# Sequence changes in a nanobody against a DUF5615 domain-containing protein

The target is a DUF5615 domain-containing protein from Terriglobia; the sequence used may represent one domain of it.

Target sequence: MKSSQQFTNEEDLVELSKQGYFTIMLDENLRVLEAALEDDGFKVVVPHPGLKDETLKRQARGWAILTKNSRDFIDEAVRYDYDVIGIEDIKFVDGKTDRTNETVRKISSAVRRSQLATRKGNFSLKIRDNGSFHLEQLV

The site combines loops with neighboring helices and presents aromatic, acidic and basic side chains. The binder is a 116-residue nanobody, numbered sequentially along its chain.

Starting nanobody: QVQLVESGGGLVQPRGSLRLSCAASGFTGNPYSMSWYRQAPGKEREMVSTIQIAIELTNYSDSVKGRFTISRDNAKNTVYLHMNSLKPEDTAVYYCNAQKRNLNPWGQGTQVTVSS

Backbone model:
Amino acid sequence: MKSSQQFTNEEDLVELSKQGYFTIMLDENLRVLEAALEDDGFKVVVPHPGLKDETLKRQARGWAILTKNSRDFIDEAVRYDYDVIGIEDIKFVDGKTDRTNETVRKISSAVRRSQLATRKGNFSLKIRDNGSFHLEQLV
Amino acid sequence: QVQLVESGGGLVQPRGSLRLSCAASGFTGNPYSMSWYRQAPGKEREMVSTIQIAIELTNYSDSVKGRFTISRDNAKNTVYLHMNSLKPEDTAVYYCNAQKRNLNPWGQGTQVTVSS
Repeated sequence: MKSSQQFTNEEDLVELSKQGYFTIMLDENLRVLEAALEDDGFKVVVPHPGLKDETLKRQARGWAILTKNSRDFIDEAVRYDYDVIGIEDIKFVDGKTDRTNETVRKISSAVRRSQLATRKGNFSLKIRDNGSFHLEQLV
Repeated sequence: QVQLVESGGGLVQPRGSLRLSCAASGFTGNPYSMSWYRQAPGKEREMVSTIQIAIELTNYSDSVKGRFTISRDNAKNTVYLHMNSLKPEDTAVYYCNAQKRNLNPWGQGTQVTVSS
């Protein structure tokens, strides 16, 4: 077999998105979390800068959108078939490594404990500053 | 250099047990997933089990559900395949695979032989 798979074009990236792995799409303002999420083992997608919300929502089909503005995404989650992970209640300072890693640990713990990745339907997972969460099925 | 090294294969009697190990090195952070595949002579390579590391979500092929368990040692960046109730049909070379972004390395494989 010629070496492990190499992903060198857009078709390969689309094929990865269809593999059914739990995938987090970052709202643009959360790009600071990308490296820490990837280091923890998450599959992460960062949308193009300036992408319109409708296009972003279409690209997130089957994924979870991580955001500090859950209200911007919740109403259309069923239509576009995505989950929402809201962290608007988590206090962190942009660019502070300790706060970034702490935030990612809260996300990882909440996704595991809520069982978000295995649930049928579309959900809002809101994570509080203390690491507790609220899971709500969306309609 | 990302490397995966399998170990633990061998010859075992039917209904026996075996534990395979896959040690990963060279990743920065955790891989997205680690998986076991197998290939018997004359057959295509098939998925056996996978674990998505960040969320600890496990999957199994129908042929091994209830008999095999994948697990991970976070401290050692190592995954295991605990195989119970082994059958002659489980005879194959077992391969470890990992994925992170565009990296998808494979190990060299370890032979498992279940003899009657």

All structures and outcomes here are computational predictions, and none comes from an assay. Initially, the nanobody's CDR1 loop lies along target residues Asp39 to Lys43, CDR2 meets the region of Tyr21, Phe22 and Arg112, and CDR3 reaches Glu34 and Glu38. Each trial alters the working design, meaning the best so far, and is compared with it. Changed residues always belong to the binder, and the residues they contact belong to the target.

Trial 1. The change is glutamate 56 to asparagine in CDR2, where the glutamate rests against target Arg112. Predicted binding is reduced, and Glu56 stays. The binder shifts, and the asparagine finds no steady partner. In this setting, the shorter, neutral side chain probably gives up a useful contact without replacing it.

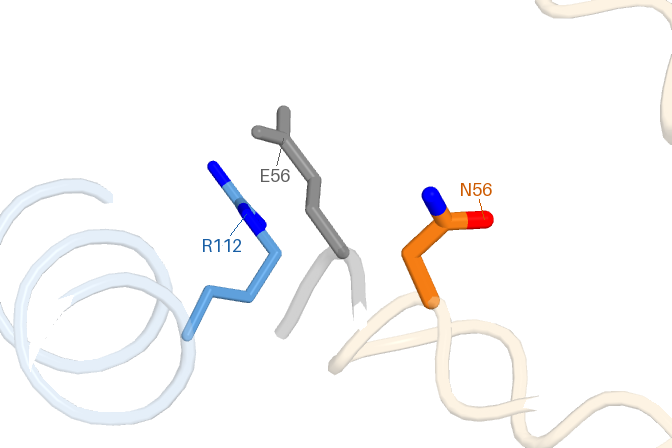
Glutamate 56 to asparagine near Arg112, with the old side chain gray, the new one orange and target residues blue. Each close-up shows one of several predicted models, with close polar atoms joined by dashes; the text goes by what most predictions agree on, which may be fewer bonds.

Trial 2. Three changes are made: proline 31 to leucine and serine 33 to isoleucine in CDR1, and lysine 100 to isoleucine in CDR3. Pro31 and Ser33 graze target Gly41 and Tyr21, respectively, while Lys100 hydrogen-bonds to the Glu38 backbone. The variant is much less likely to bind, by the model, and is discarded. No reliable pose emerges, so contacts cannot explain the result.

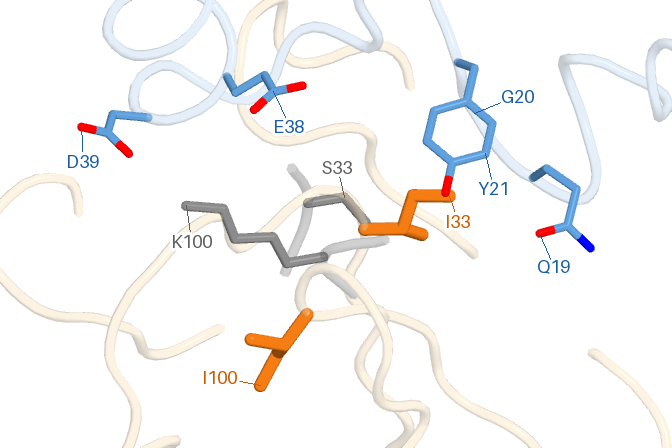
Serine 33 to isoleucine and lysine 100 to isoleucine, with target Tyr21, Glu38 and Asp39.

Trial 3. A single change, lysine 100 to tyrosine, replaces the residue bonded to the target's Glu38 backbone. It is computed to be unfavorable and is not kept. Tyr100 makes no lasting contact, although binder Arg101 gains a salt bridge to Asp39 as the pose moves. A flexible, positive side chain probably suits this acidic stretch better than an aromatic ring.

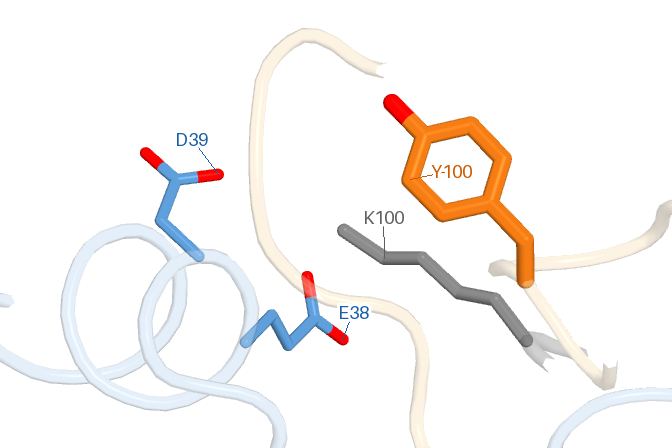
Lysine 100 to tyrosine, with target Glu38 and Asp39.

Trial 4. The change is glutamine 99 to glutamate, at a CDR3 position that only brushes target Gln19 and Tyr21. Predicted binding is improved, and Glu99 enters the working design. In an adjusted pose, it packs against Tyr21 and hydrogen-bonds to it, while binder Ala54 loses a backbone bond to Arg112. A carboxylate is a good acceptor for a tyrosine hydroxyl, which may explain the gain.

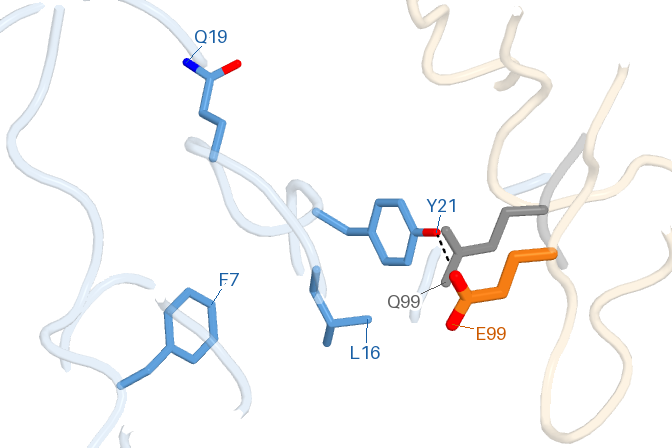
Glutamine 99 to glutamate, with target Leu16, Gln19 and Tyr21.

Trial 5. This trial combines asparagine 30 to arginine in CDR1 with glutamine 52 to tyrosine and isoleucine 55 to threonine in CDR2. Asn30 bonds to the target backbone at Asp39 and Asp40, Gln52 touches Tyr21 and bonds to the Phe22 backbone, and Ile55 lies against Phe22, Phe42 and Val111. The result is expected to be a much weaker binder and is dropped. Arg30 forms a salt bridge with Asp40 but sits near the like charge of Arg112. Tyr52 lacks the Phe22 bond, Thr55 leaves Phe42 and Val111, and binder Ser33 and Glu99 lose their bonds to Tyr21. Any of these could contribute.

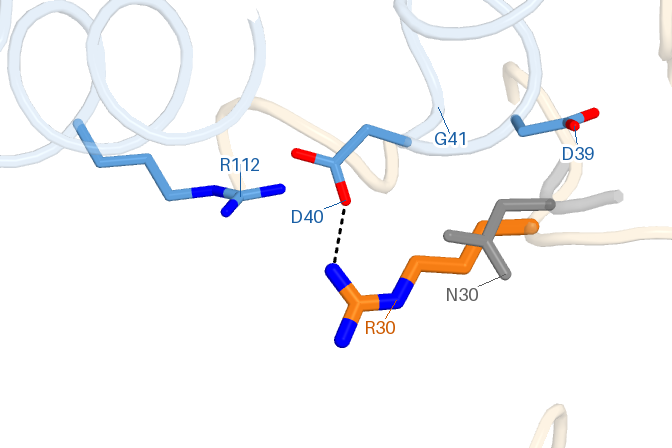
Asparagine 30 to arginine, with target Asp39, Asp40 and Arg112.

Trial 6. The changes are threonine 28 to serine and tyrosine 32 to tryptophan in CDR1, and leucine 57 to glycine in CDR2. Thr28 grazes target Asp39, Tyr32 packs against Tyr21, Phe42 and Lys43, and Leu57 touches Thr118. Together they are predicted to stabilize the complex, and all are carried forward. Trp32 still meets Tyr21 and Lys43 and bonds to the Phe42 backbone, while Ser28 and Gly57 make only faint contact. The pose shifts: binder Gln52 reaches Leu16 and the Gly20 backbone, Ala54 regains Arg112, and Ile55 leaves Phe42 and Val111. The indole's hydrogen bond and the room freed by glycine may both help, but neither is tested alone.

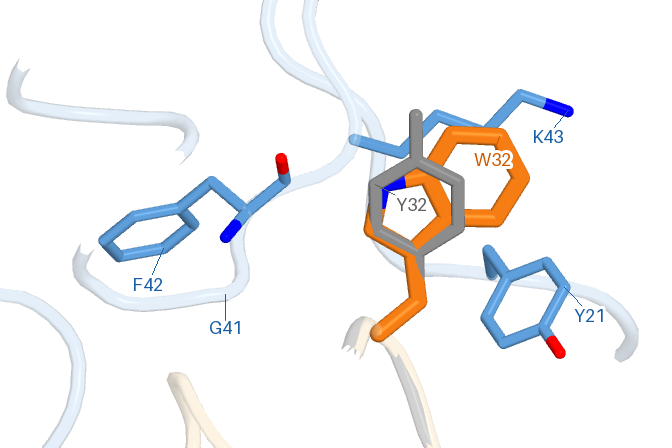
Tyrosine 32 to tryptophan, with target Tyr21, Phe42 and Lys43, the old binder laid onto the new pose.

Trial 7. The change is arginine 101 to lysine in CDR3, where the arginine forms a salt bridge with target Glu38. Predicted binding is essentially unchanged, so Arg101 remains. Lysine keeps the bridge, though binder Gln52 and Ile55 slip away from Leu16. Either positive side chain appears adequate here.

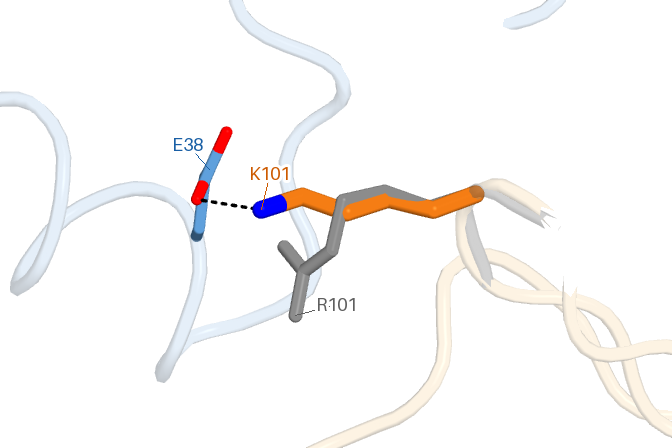
Arginine 101 to lysine beside target Glu38, the old binder laid onto the new pose.

Trial 8. Serine 33 to isoleucine is combined with isoleucine 53 to threonine and isoleucine 55 to tyrosine. Ser33 packs against and bonds to target Tyr21, Ile53 in CDR2 skims Asp40, and Ile55 contacts Leu16, Phe22 and Ala117. Predicted binding is greatly reduced, and the set is rejected. The model finds no dependable pose. Isoleucine cannot make the serine's side-chain hydrogen bond, but its share of the loss is unknown.

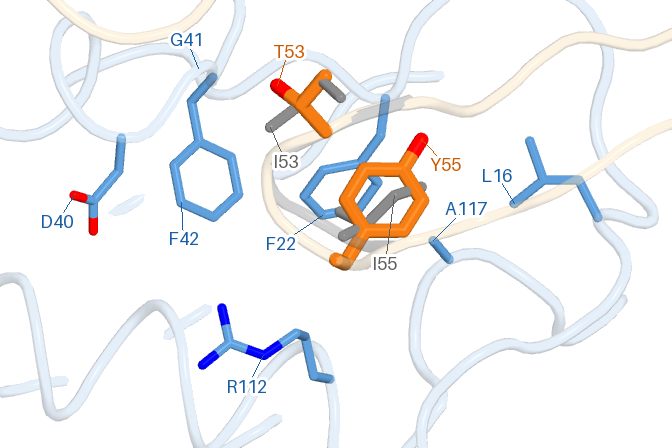
Isoleucine 55 to tyrosine and isoleucine 53 to threonine, laid onto the earlier pose, with target Phe22, Asp40 and Phe42.

Trial 9. CDR1 receives asparagine 30 to aspartate, proline 31 to glycine and serine 33 to glycine. The old residues contact target Asp39 and Asp40, Gly41 (lightly) and Tyr21, respectively. The combination is computed to be strongly unfavorable and is set aside. With no trustworthy pose, the cause is uncertain: aspartate may be repelled by the acidic target residues, and the glycines may loosen the loop.

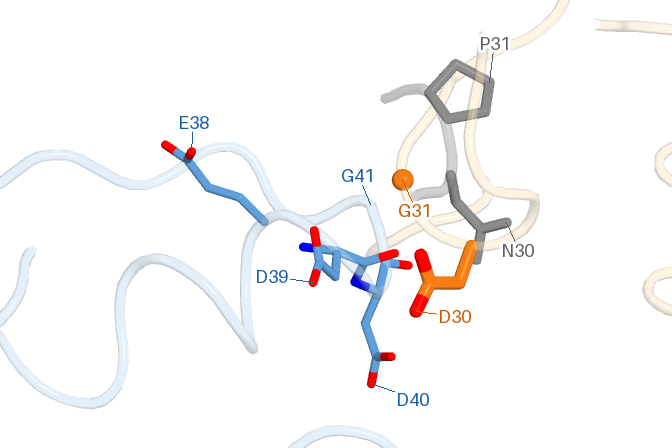
Asparagine 30 to aspartate and proline 31 to glycine, laid onto the earlier pose, with target Asp39, Asp40 and Gly41.

Trial 10. The changes are glutamine 52 to leucine, glutamate 99 to isoleucine and lysine 100 to alanine. Gln52 packs against target Leu16 and Tyr21 and bonds to the Gly20 and Phe22 backbone; Glu99 bonds to Tyr21, and Lys100 to the Glu38 backbone. By the model, this variant is far less likely to bind, and it is not retained. Its placement is unresolved, plausibly because none of the new side chains can form hydrogen bonds.

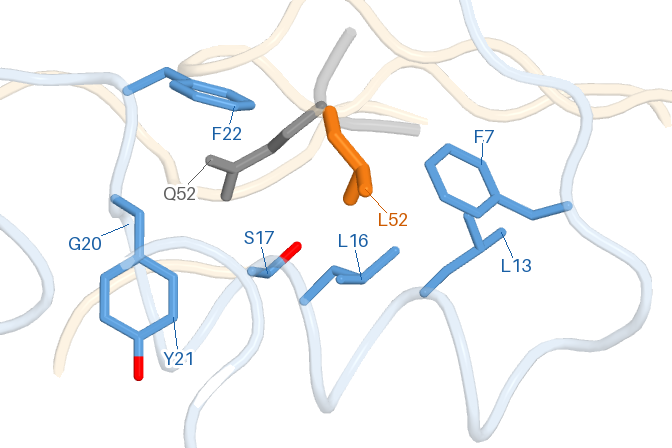
Glutamine 52 to leucine, with target Leu16, Gly20, Tyr21 and Phe22.

Trial 11. CDR2 receives glutamate 56 to isoleucine, threonine 58 to alanine and asparagine 59 to glutamine. Glu56 touches target Arg112, Thr58 packs against Leu13 and pairs its backbone with Val14 and Leu16, and Asn59 touches Leu16. A much weaker binder is expected, and the working design stands. No convincing pose is available to show why.

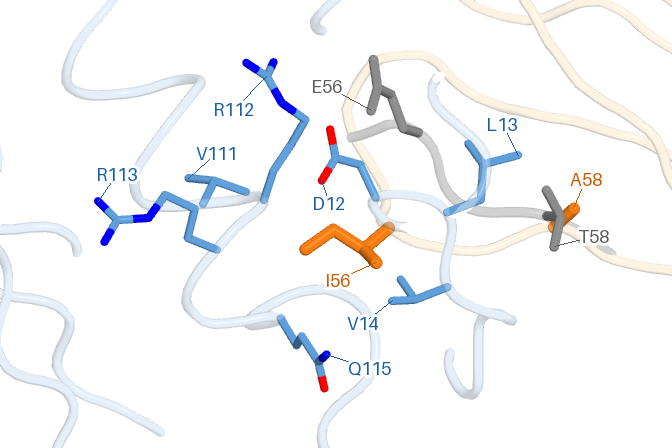
Glutamate 56 to isoleucine and threonine 58 to alanine, laid onto the earlier pose, with target Leu13, Val14 and Arg112.

Trial 12. This trial makes glutamine 52 to leucine, isoleucine 55 to phenylalanine and glycine 57 to tryptophan. Gln52 bonds to the target backbone at Gly20 and Phe22, Ile55 contacts Leu16, Phe22 and Ala117, and Gly57 grazes Val14 and Leu16. The set is predicted to destabilize the complex severely and is discarded. Phe55 reaches Phe42 and Val111, and Trp57 meets Ala117 and Thr118. However, Leu52 makes neither backbone bond, and binder Trp32 and Ser33 lose Tyr21. The added bulk may displace the binder from its polar contacts.

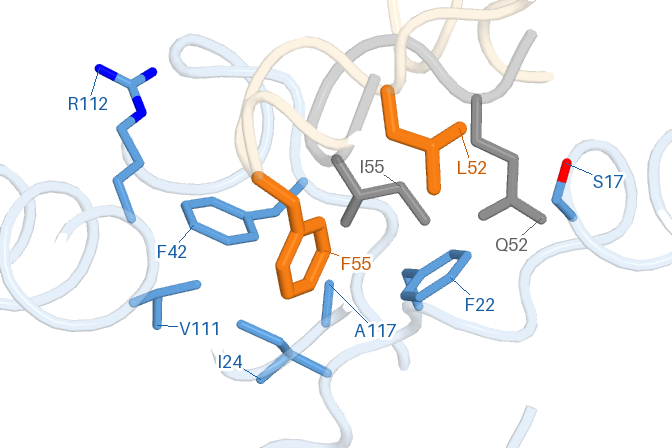
Isoleucine 55 to phenylalanine and glutamine 52 to leucine, with target Phe22, Phe42, Val111 and Ala117.

Trial 13. The changes are asparagine 30 to proline, serine 33 to alanine and arginine 101 to lysine. The old residues bond to the target's Asp39 and Asp40 backbone, Tyr21 and Glu38, respectively. Predicted binding is sharply reduced, and none is kept. Pro30 and Ala33 still touch the target but form no hydrogen bonds, and binder Lys100 loses its own. Lys101 keeps the salt bridge and was neutral alone, so the CDR1 changes are the likelier cause.

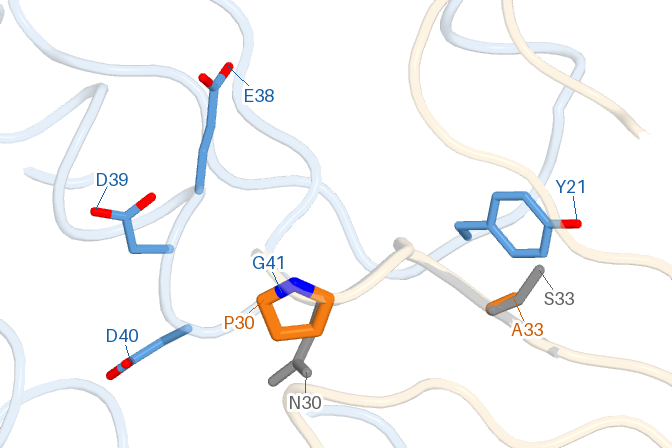
Asparagine 30 to proline and serine 33 to alanine, with target Tyr21, Asp39 and Asp40, the old binder laid onto the new pose.

Trial 14. Glutamate 56 to asparagine is joined by threonine 58 to isoleucine and, in CDR3, asparagine 102 to aspartate. Glu56 touches target Arg112, Thr58 lies along Leu13, Val14 and Leu16, and Asn102 has no steady partner. The variant is expected to be a stronger binder and becomes the working design. Asn56 bonds to the Glu10 backbone and pairs its own backbone with Val14. Ile58 keeps the backbone pairing and adds contact with Glu15, while Asp102 remains unengaged. Binder Ile51, Asn56 and Ile58 all pack against Leu13. Asn56 alone was unfavorable in trial 1, so its effect probably depends on companion changes or on CDR2 now lying along this loop.

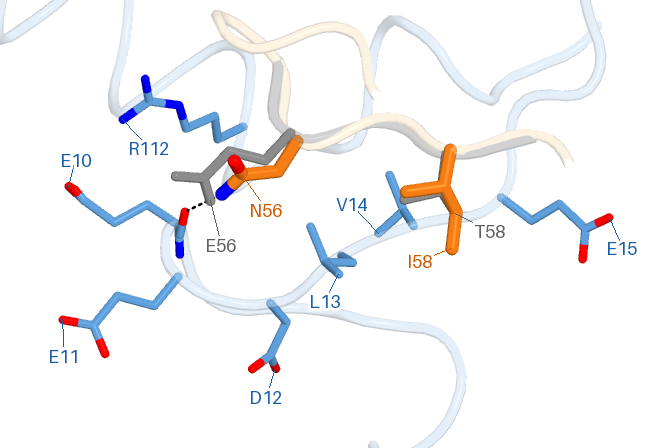
Glutamate 56 to asparagine and threonine 58 to isoleucine, with target Glu10, Leu13, Val14, Glu15 and Arg112.

Trial 15. The changes are tryptophan 32 to tyrosine, serine 33 to alanine and isoleucine 55 to threonine. Trp32 bonds to target Glu38 and the Phe42 backbone, Ser33 bonds to Tyr21, and Ile55 packs against Leu16, Phe22, Phe42 and Ala117. They are computed to be highly unfavorable and are rejected. Those hydrogen bonds disappear, Thr55 retains only Phe22 and Ala117, and binder Ile51 and Asn56 leave Leu13. Polar and hydrophobic losses probably add together.

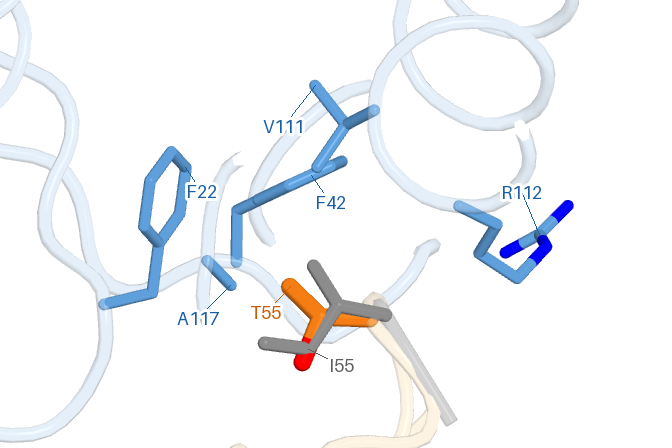
Isoleucine 55 to threonine, with target Phe22, Phe42 and Ala117, the old binder laid onto the new pose.

Trial 16. The sole change is alanine 54 to proline in CDR2. Ala54 sits against target Gly41 and Phe42, and its backbone bonds to Arg112. Proline is predicted to destabilize the complex greatly, so alanine stays. The packing survives, but the Arg112 bond is lost, as are the contacts of binder Ile51 and Asn56 with Leu13 and the pairing of Asn56 with Val14. The rigid ring may distort the neighboring part of CDR2.

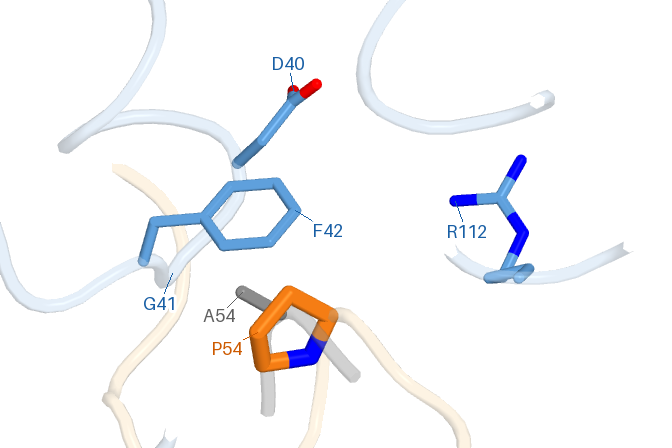
Alanine 54 to proline, with target Gly41, Phe42 and Arg112.

Trial 17. This trial combines tryptophan 32 to glutamine, serine 33 to leucine and isoleucine 58 to asparagine. Trp32 spans target Tyr21, Glu38, Phe42 and Lys43, Ser33 bonds to Tyr21, and Ile58 runs along Leu13 to Leu16. The model makes binding much less likely, and the variant is dropped. Gln32 bonds to the Glu38 and Phe42 backbone but leaves Tyr21, Leu33 only packs there, and Asn58 has no steady contact. Weaker holds on both Tyr21 and the Leu13 loop are a likely explanation.

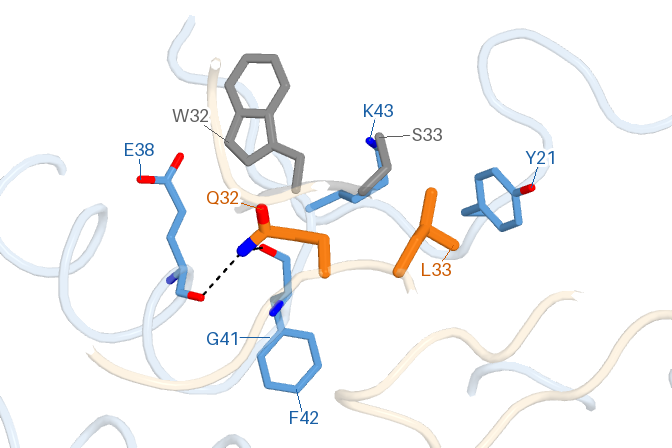
Tryptophan 32 to glutamine and serine 33 to leucine, with target Tyr21, Glu38, Phe42 and Lys43.

Trial 18. The changes are serine 28 to glycine, serine 33 to threonine and isoleucine 55 to leucine. Ser28 skims target Asp39, Ser33 bonds to Tyr21, and Ile55 contacts Leu16, Phe22, Phe42 and Ala117. Predicted binding is greatly reduced, and the working design is retained. Thr33 makes no hydrogen bond despite its hydroxyl, Leu55 misses Phe42, and binder Trp32 leaves Tyr21. Binder Lys100 trades its Glu38 bond for a salt bridge with Asp39. Exact shape may matter at positions 33 and 55, though their effects are not separated.

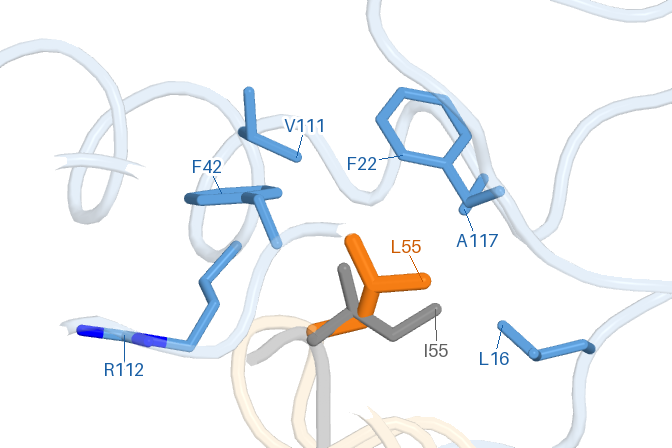
Isoleucine 55 to leucine, with target Leu16, Phe22, Phe42 and Ala117.

The best design overall is that of trial 14, carrying Ser28, Trp32, Asn56, Gly57, Ile58, Glu99 and Asp102. Its predicted binding is greatly improved over the start, and its interface is modelled with confidence.

Final nanobody: QVQLVESGGGLVQPRGSLRLSCAASGFSGNPWSMSWYRQAPGKEREMVSTIQIAINGINYSDSVKGRFTISRDNAKNTVYLHMNSLKPEDTAVYYCNAEKRDLNPWGQGTQVTVSS

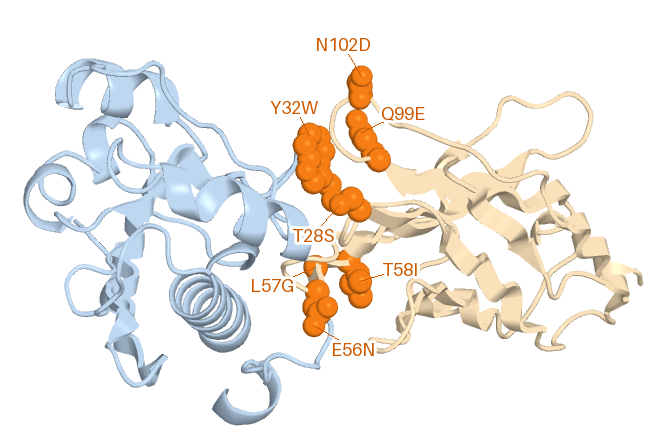
The final complex, with the target pale blue, the binder pale orange and side chains that differ from the start as orange spheres.

The predictions favor a binder that surrounds target Tyr21 with an aromatic Trp32, a small hydrogen-bonding Ser33, an acidic Glu99 and a Gln52 that also bonds to nearby backbone. Along the target's acidic Glu38 to Asp40 stretch, they favor neutral, polar Asn30 and positive side chains at 100 and 101. In CDR2, they favor Ala54 against Gly41 and Phe42, hydrophobic Ile55 against Phe22 and Phe42, and Asn56, Gly57 and Ile58 running along the Leu13 loop, with backbone bonds from 56 and 58. Framework Lys65 adds a salt bridge to target Glu15.

The clearest choices to avoid, each computed alone, are proline at 54 and tyrosine at 100. The predictions also disfavor every set that replaces Asn30, Ser33, Gln52 or Ile55, although those positions were only changed in combination. Across these models, extra hydrophobic bulk or a new salt bridge does not make up for losing the existing hydrogen bonds.